Side-chain edits in a minibinder against an Actinomadura substrate-binding protein

A tryptophan, next to a glycine on an exposed helix, marks the site addressed here on a substrate-binding domain-containing protein from Actinomadura. All structures and binding effects below are a model's informed guesses, not measurements.

Target sequence: MLIDRASSDTCSAQVDHVAGGEIAAAYLLGIGRERVAFVTGVPEPQPCVERRDGAARTIVEAGLGKPRTLVKDALSPTEGQAAAHQIMAMSPRPDGVFCANDLLAIGLINELTRLGVRVPEDVAVIGYDDIELAASAAVPLTTVRQPRRELGWEAAELAMAEIGEGASHQHRQVVQRPELVIRESA

Starting binder sequence: DDDDDFVDFVAFFPMTRGGRDYVAVVLFLLTPDGDPRQVVVIFPADEPPKTNEDRADEAVAAYRRARRQ

Backbone model:
Amino acid sequence: MLIDRASSDTCSAQVDHVAGGEIAAAYLLGIGRERVAFVTGVPEPQPCVERRDGAARTIVEAGLGKPRTLVKDALSPTEGQAAAHQIMAMSPRPDGVFCANDLLAIGLINELTRLGVRVPEDVAVIGYDDIELAASAAVPLTTVRQPRRELGWEAAELAMAEIGEGASHQHRQVVQRPELVIRESA
Amino acid sequence: DDDDDFVDFVAFFPMTRGGRDYVAVVLFLLTPDGDPRQVVVIFPADEPPKTNEDRADEAVAAYRRARRQ
């Protein structure tokens, strides 16, 4: 009987989060946004650092200067609501916002809407993950999707190859590119 | 306490290697820090557990045992 003690530390499939940040920023620039802010939380997970870095590099390379980063106490909808108030107090106000995850984005959009700000018309908002709620939110969320089926298949194939190759197996890490899902928030 | 990663999604991939059939169970986990991870547990399809529900339960249990050691 082969019940392997699978470990994510030997072979893994991951997402290119830097590319995810680049994709989100490039889209905001492509729809004409010029004052982009990034919203994240503490402790900041490494994937979120990578998303921020990719977005920042894209914006700087476009000649728009370093984007403002708003650091919240968590990656939660409540902290997204708090970020809305922070954004409204900025001068000049951001016209595009990239949130480290969908939960921040949903909370942000909800509070912007309560404040009378139109999304995407006044402020475009992009999230990250493509959680189940993203499609069914009141403003359906434009977000960067992690390709779960492809990641799962690659992880399964790597694990199976690792078992079959035994001691001669080289550990590999397969990195998948994320995909932009365009909805209504941006 | 129960500081385990959150299981976000479970996928099942039937696979064949060396003329034998397997089911790879992929656990999509979120660490307490929010980092996504995949953990794979491979079952021979011709041995218990024989249902994907039971395979998923055993895969989660096996992962949690391995993490605590």
């Amino acid at each position: 009987m082969l019940i392997d003690r699978a470990s994510s530390d030997t072979c893994s499939a991951q997402v290119d989060h830097v590319a995810g940040g680049e994709i989100a920023a490039a889209y905001l620039l492509g729809i004409g946004r010029e004052r982009v802010a990034f919203v994240t939380g503490v402790p900041e997970p490494q994937p979120c650092v990578e998303r921020r870095d990719g977005a920042a590099r894209t914006i700087v390379e476009a000649g728009l200067g370093k984007p403002r980063t708003l650091v919240k106490d968590a990656l939660s909808p409540t902290e997204g609501q708090a970020a809305a108030h922070q954004i409204m107090a900025m001068s000049p106000r951001p016209d595009g916002v990239f949130c480290a995850n969908d939960l921040l984005a949903i909370g942000l959009i909800n509070e912007l809407t309560r404040l009378g700000v139109r999304v995407p018309e006044d402020v475009a908002v992009i999230g990250y993950d493509d959680i189940e709620l993203a499609a069914s939110a009141a403003v359906p969320l434009t977000t960067v999707r992690q390709p779960r089926r492809e990641l799962g298949w690659e992880a399964a194939e790597l694990a199976m190859a690792e078992i079959g190759e035994g001691a001669s197996h080289q550990h590999r890490q397969v990195v998948q590119r994320p995909e932009l899902v365009i909805r209504e928030s941006a | 306490d129960d500081d385990d990663d959150f299981v976000d999604f479970v996928a099942f991939f039937p696979m064949t290697r060396g003329g034998r059939d397997y089911v790879a169970v992929v656990l999509f986990l979120l660490t307490p820090d929010g980092d996504p991870r995949q953990v794979v547990v491979i079952f021979p399809a011709d041995e218990p557990p024989k249902t994907n529900e039971d395979r998923a339960d055993e895969a989660v249990a096996a992962y949690r045992r391995a993490r605590r050691q």

The 69-residue binder laid three strands against the target helix bearing Gly152 and Trp153. All edits were made in the binder, each on the best design so far.

The first step was M15V/A24N/R37S/V41R. Met15 had rested against target Trp153, Ala156, Glu157 and Met160, and Ala24 against Ala156, while Arg37 and Val41 only grazed the target. Predicted binding was far weaker, and the edits were dropped. The model found no reliable placement for the binder. Shortening Met15 and putting a polar group beside Ala156 may have spoiled a hydrophobic patch, but no edit was tested alone.

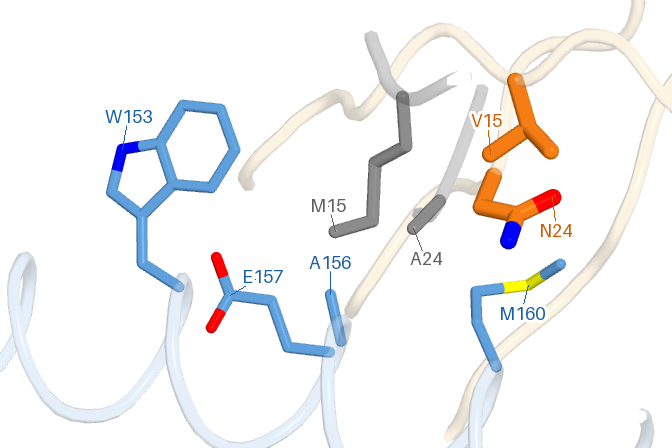
M15V and A24N near target Trp153, Ala156, Glu157 and Met160, with old side chains gray, new ones orange and target residues blue. Only one of the repeated predictions is pictured each time, with dashes for its possible hydrogen bonds; the text goes by what most predictions agree on, which may be fewer bonds.

Next, F13H replaced a first-strand ring that lay over target Gly152, Trp153 and Ala156. The variant was less likely to bind, by the model, and was discarded. Its docking was again uncertain; the smaller, more polar histidine probably covered this nonpolar surface poorly.

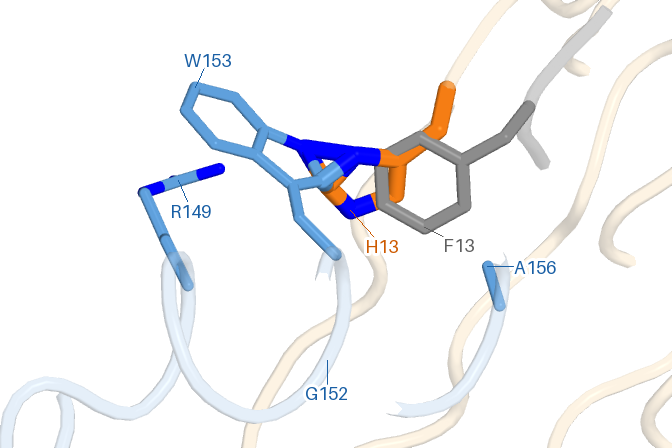
F13H beside target Gly152, Trp153 and Ala156.

F28W enlarged a second-strand residue touching target Arg148, Leu151 and Gly152. The modelled interaction got stronger, and this became the best design so far. Trp28 met target Gln146, Arg148 and Leu151, and the binder shifted, bringing its Phe9 against target Arg149 and its Gln38 against Leu151. The broader ring and the new seating may both have helped.

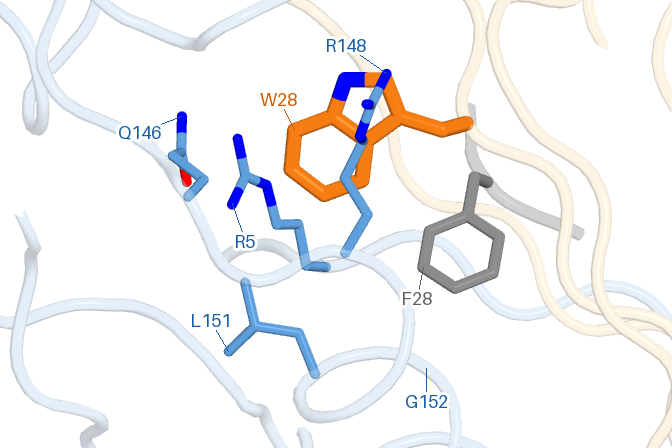
F28W among target Gln146, Arg148, Leu151 and Gly152.

F13E put an acid in place of Phe13, which now contacted target Arg149, Gly152 and Trp153. Predicted affinity fell sharply, so Phe13 stayed. Glu13 formed a salt bridge with Arg149 but left Gly152, suggesting that a charge pair could not replace a ring lying flat on the helix.

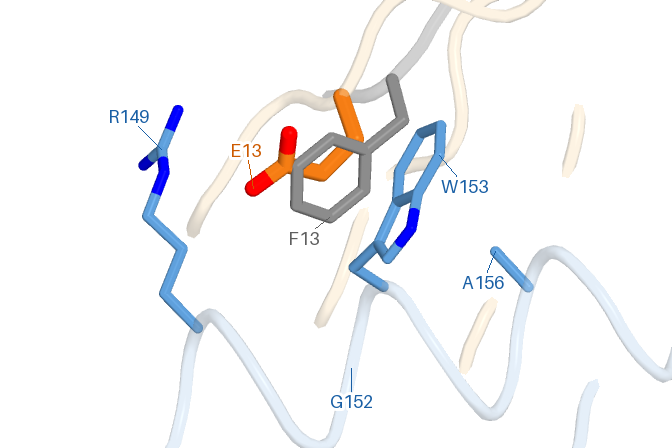
F13E near target Arg149, Gly152 and Trp153.

D8E lengthened Asp8, which touched target Ile131 and Glu132, hydrogen-bonded to the backbone of the latter despite their like charges, and formed a salt bridge with Arg148. The edit was predicted to be deleterious and was not kept. Glu8 preserved both bonds but packed less against Glu132, and elsewhere binder Arg37 lost a salt bridge to target Asp4. These mixed changes offered no clear explanation.

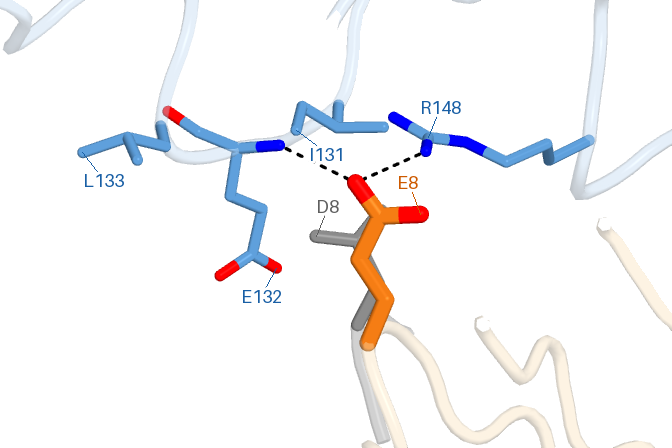
D8E beside target Ile131, Glu132 and Arg148.

D2P altered a loop residue with no lasting target contact. It was predicted to be neutral and was left out. Pro2 also stayed clear of the target, and gains and losses elsewhere apparently balanced.

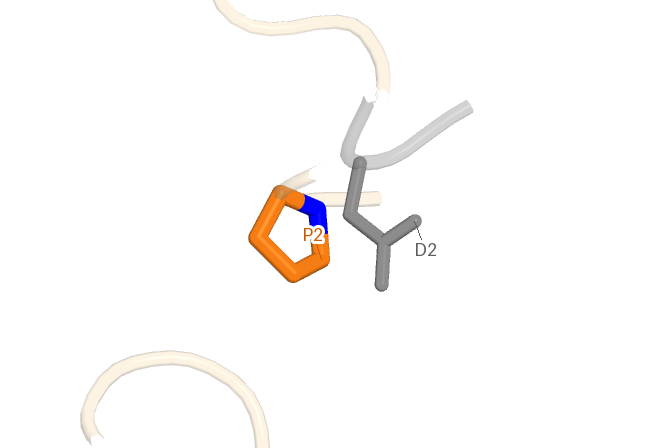
D2P, with no target residue near enough to draw.

F13W offered a larger ring to target Arg149, Gly152 and Trp153, the neighbors of Phe13. Predicted binding was weaker, and the edit was rejected. Trp13 retained Arg149 and Trp153 but lost Gly152, perhaps because the indole was too bulky to settle over the glycine.

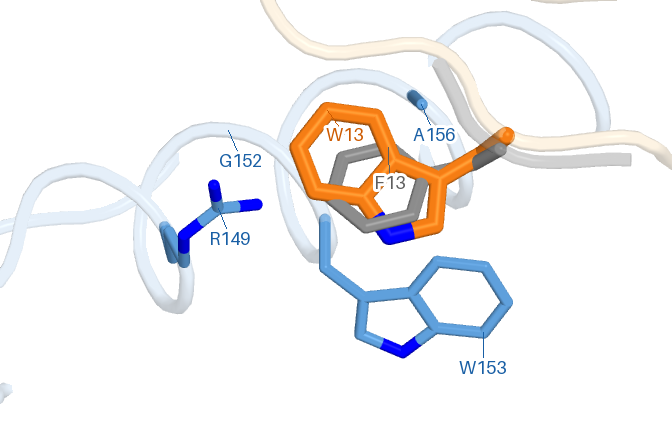
F13W near target Arg149, Gly152 and Trp153.

F13Y added a hydroxyl to the same ring over target Arg149, Gly152 and Trp153. Predicted affinity rose, and the edit was carried forward. Tyr13 covered Gly152, Trp153 and Ala156 and hydrogen-bonded to the backbone of Arg149. A glycine leaves a shallow hollow on a helix, and tyrosine plausibly kept the fit of phenylalanine there, which histidine, glutamate and tryptophan lacked, while adding a polar anchor.

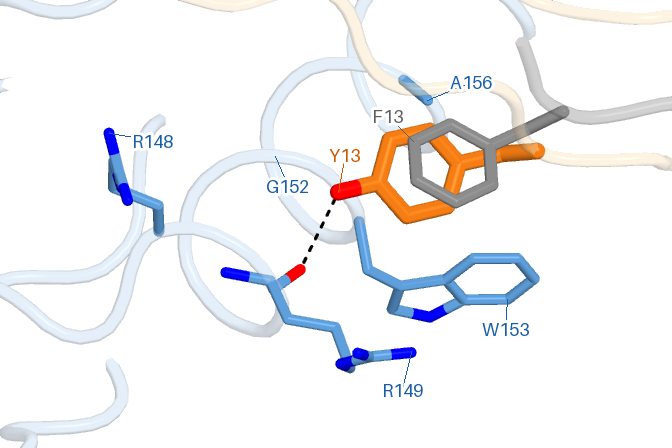
F13Y with target Arg149, Gly152, Trp153 and Ala156.

The following step was A11F/G18N/P36L/Q38M. Ala11 and Gly18 had no persistent contacts, whereas on the third strand Pro36 touched target Asp129 and Gln38 touched Leu151 and Ala155. The modelled interaction strengthened, and all four edits entered the best design so far. Phe11 lay against target Arg148 and Arg149, Leu36 and Met38 kept their predecessors' partners, and Asn18 remained free, while binder Asp8 lost its salt bridge. Aromatic rings pack well on arginines, and methionine suits nonpolar neighbors, but the credit could not be divided.

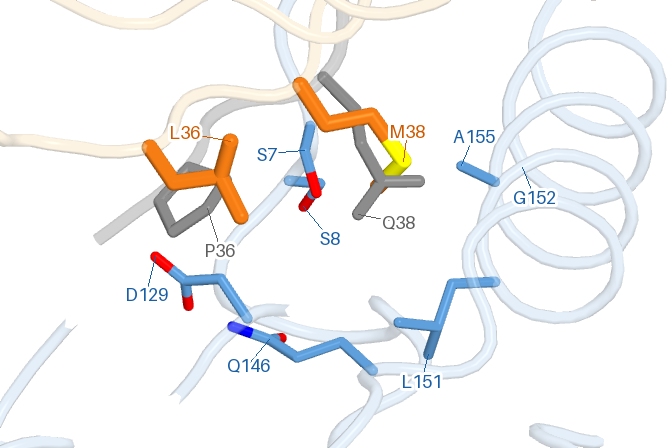
Q38M and P36L near target Asp129, Leu151 and Ala155.

R17A removed a side chain that leaned on target Met160, hydrogen-bonded to its backbone and paired with Glu165. Predicted binding was essentially unchanged, and Arg17 was retained. Ala17 only brushed Met160 and Gly164, though binder Asn18 gained a hydrogen bond to the Gly164 backbone. The salt bridge at the end of the helix seemed dispensable.

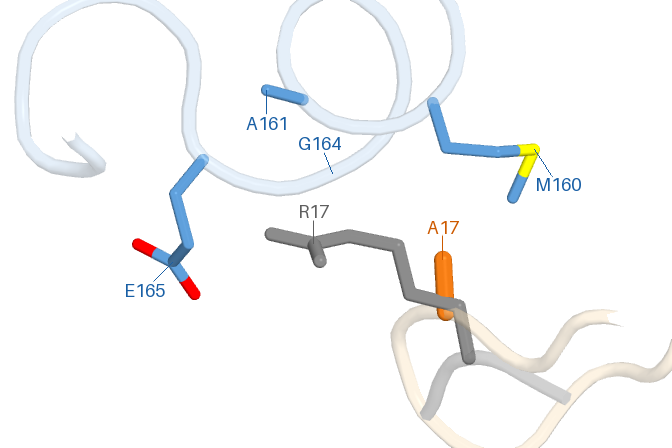
R17A near target Met160, Gly164 and Glu165.

In F11E/V26Y/W28A/V39M, Phe11 had contacted target Arg148 and Arg149, Val26 had faced Gly152, Trp28 had covered Arg148 and Leu151, and Val39 had skimmed Arg5. By the model, the variant was much less likely to bind, and it was abandoned. Glu11 paired with Arg149, Tyr26 reached Ile3, Arg148 and Gly152, and Met39 grazed Ile3, but Ala28 made no stable contact. Removing both rings around Arg148 was a likely cause, although crowding by Tyr26 could not be excluded.

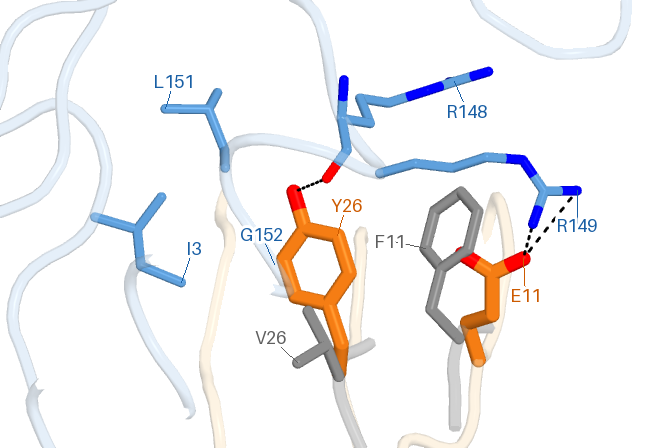
V26Y and F11E near target Ile3, Arg148, Arg149 and Gly152.

R67A changed a residue on the binder's helix that had no regular target partner. Predicted affinity held level, and the edit was not adopted. Ala67 likewise lay outside the interface.

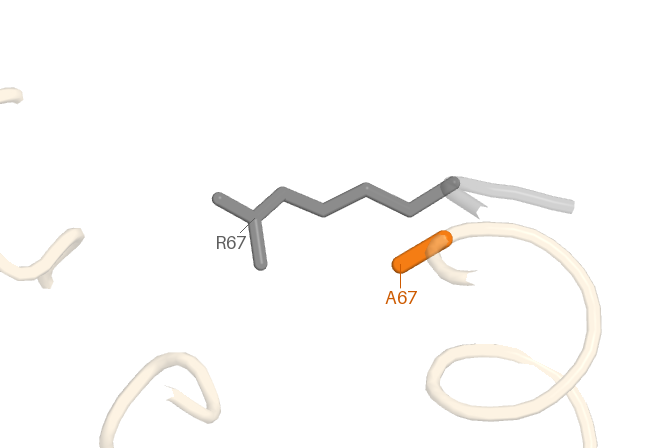
R67A, with no target residue within drawing range.

D35E/V39A/V41Y/I42V remodelled the third strand, where Asp35 was unengaged, Val39 skimmed target Arg5, Val41 touched Leu2, and Ile42 met Ala159, Met160 and Ile163. The set was predicted to be neutral and was put aside. Glu35 reached target Pro45, Ala39 made only glancing contacts, Tyr41 hydrogen-bonded to Asp4, and Val42 lost Ala159. Gains and losses may have cancelled.

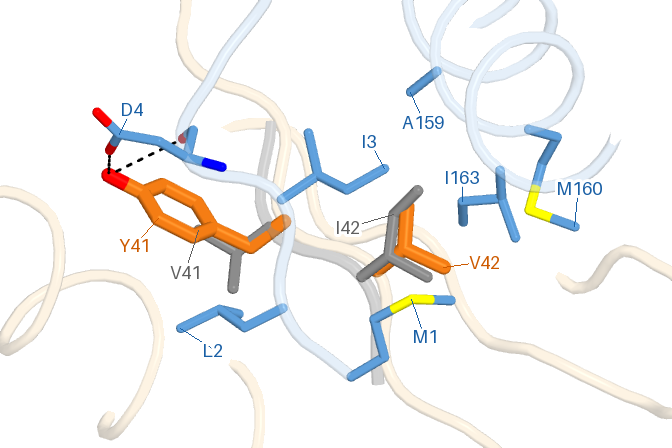
I42V and V41Y beside target Leu2, Asp4, Ala159, Met160 and Ile163.

D35M replaced the unengaged Asp35 alone. The modelled interaction was about as strong as before, so Asp35 remained. Met35 nestled against target Pro45, Pro47, Cys48 and Leu75, but binder Asp33 lost its backbone hydrogen bond to Leu75, possibly offsetting the added packing.

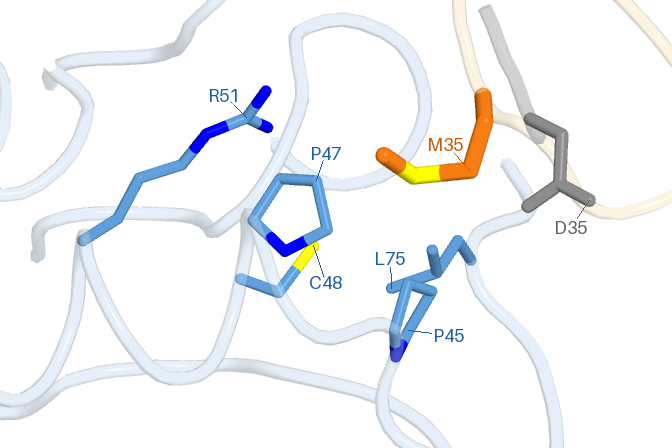
D35M among target Pro45, Pro47, Cys48 and Leu75.

R17L revisited the arginine engaging target Met160 and Glu165. Predicted binding hardly moved, and the edit was not taken up. Leu17 traded the polar bonds for packing on Met160, Ile163 and Gly164. Together with the alanine result, this suggested a tolerant edge position.

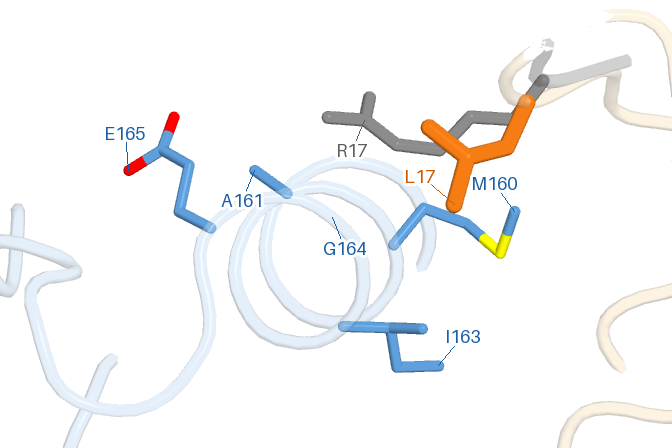
R17L near target Met160, Ile163, Gly164 and Glu165.

The best design overall carried A11F/F13Y/G18N/F28W/P36L/Q38M. Its interface was modelled with confidence, and its predicted binding was far stronger than that of the starting binder.

Final binder sequence: DDDDDFVDFVFFYPMTRNGRDYVAVVLWLLTPDGDLRMVVVIFPADEPPKTNEDRADEAVAAYRRARRQ

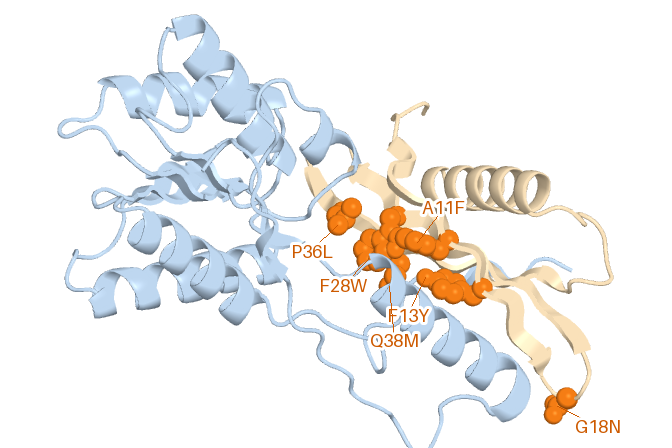
The final complex, with the target pale blue, the binder pale orange and side chains differing from the start as orange spheres.

Overall, the predictions favored aromatic and hydrophobic cover along the target helix from Arg148 to Ile163. The clearest preferences were tyrosine at binder position 13, over target Gly152 and Trp153, and tryptophan at 28, against Arg148 and Leu151. Binder Phe11 on the target arginines, Met38 on Leu151 and Ala155, and Met15 and Ile42 around Met160 extended this surface, although none was tested singly. Aspartate was preferred to glutamate at position 8, whereas positions 2, 17, 35 and 67 tolerated the edits tried without gain. The predictions argued against histidine or tryptophan at 13, and against giving up interface rings for acids, even when a salt bridge to target Arg149 resulted.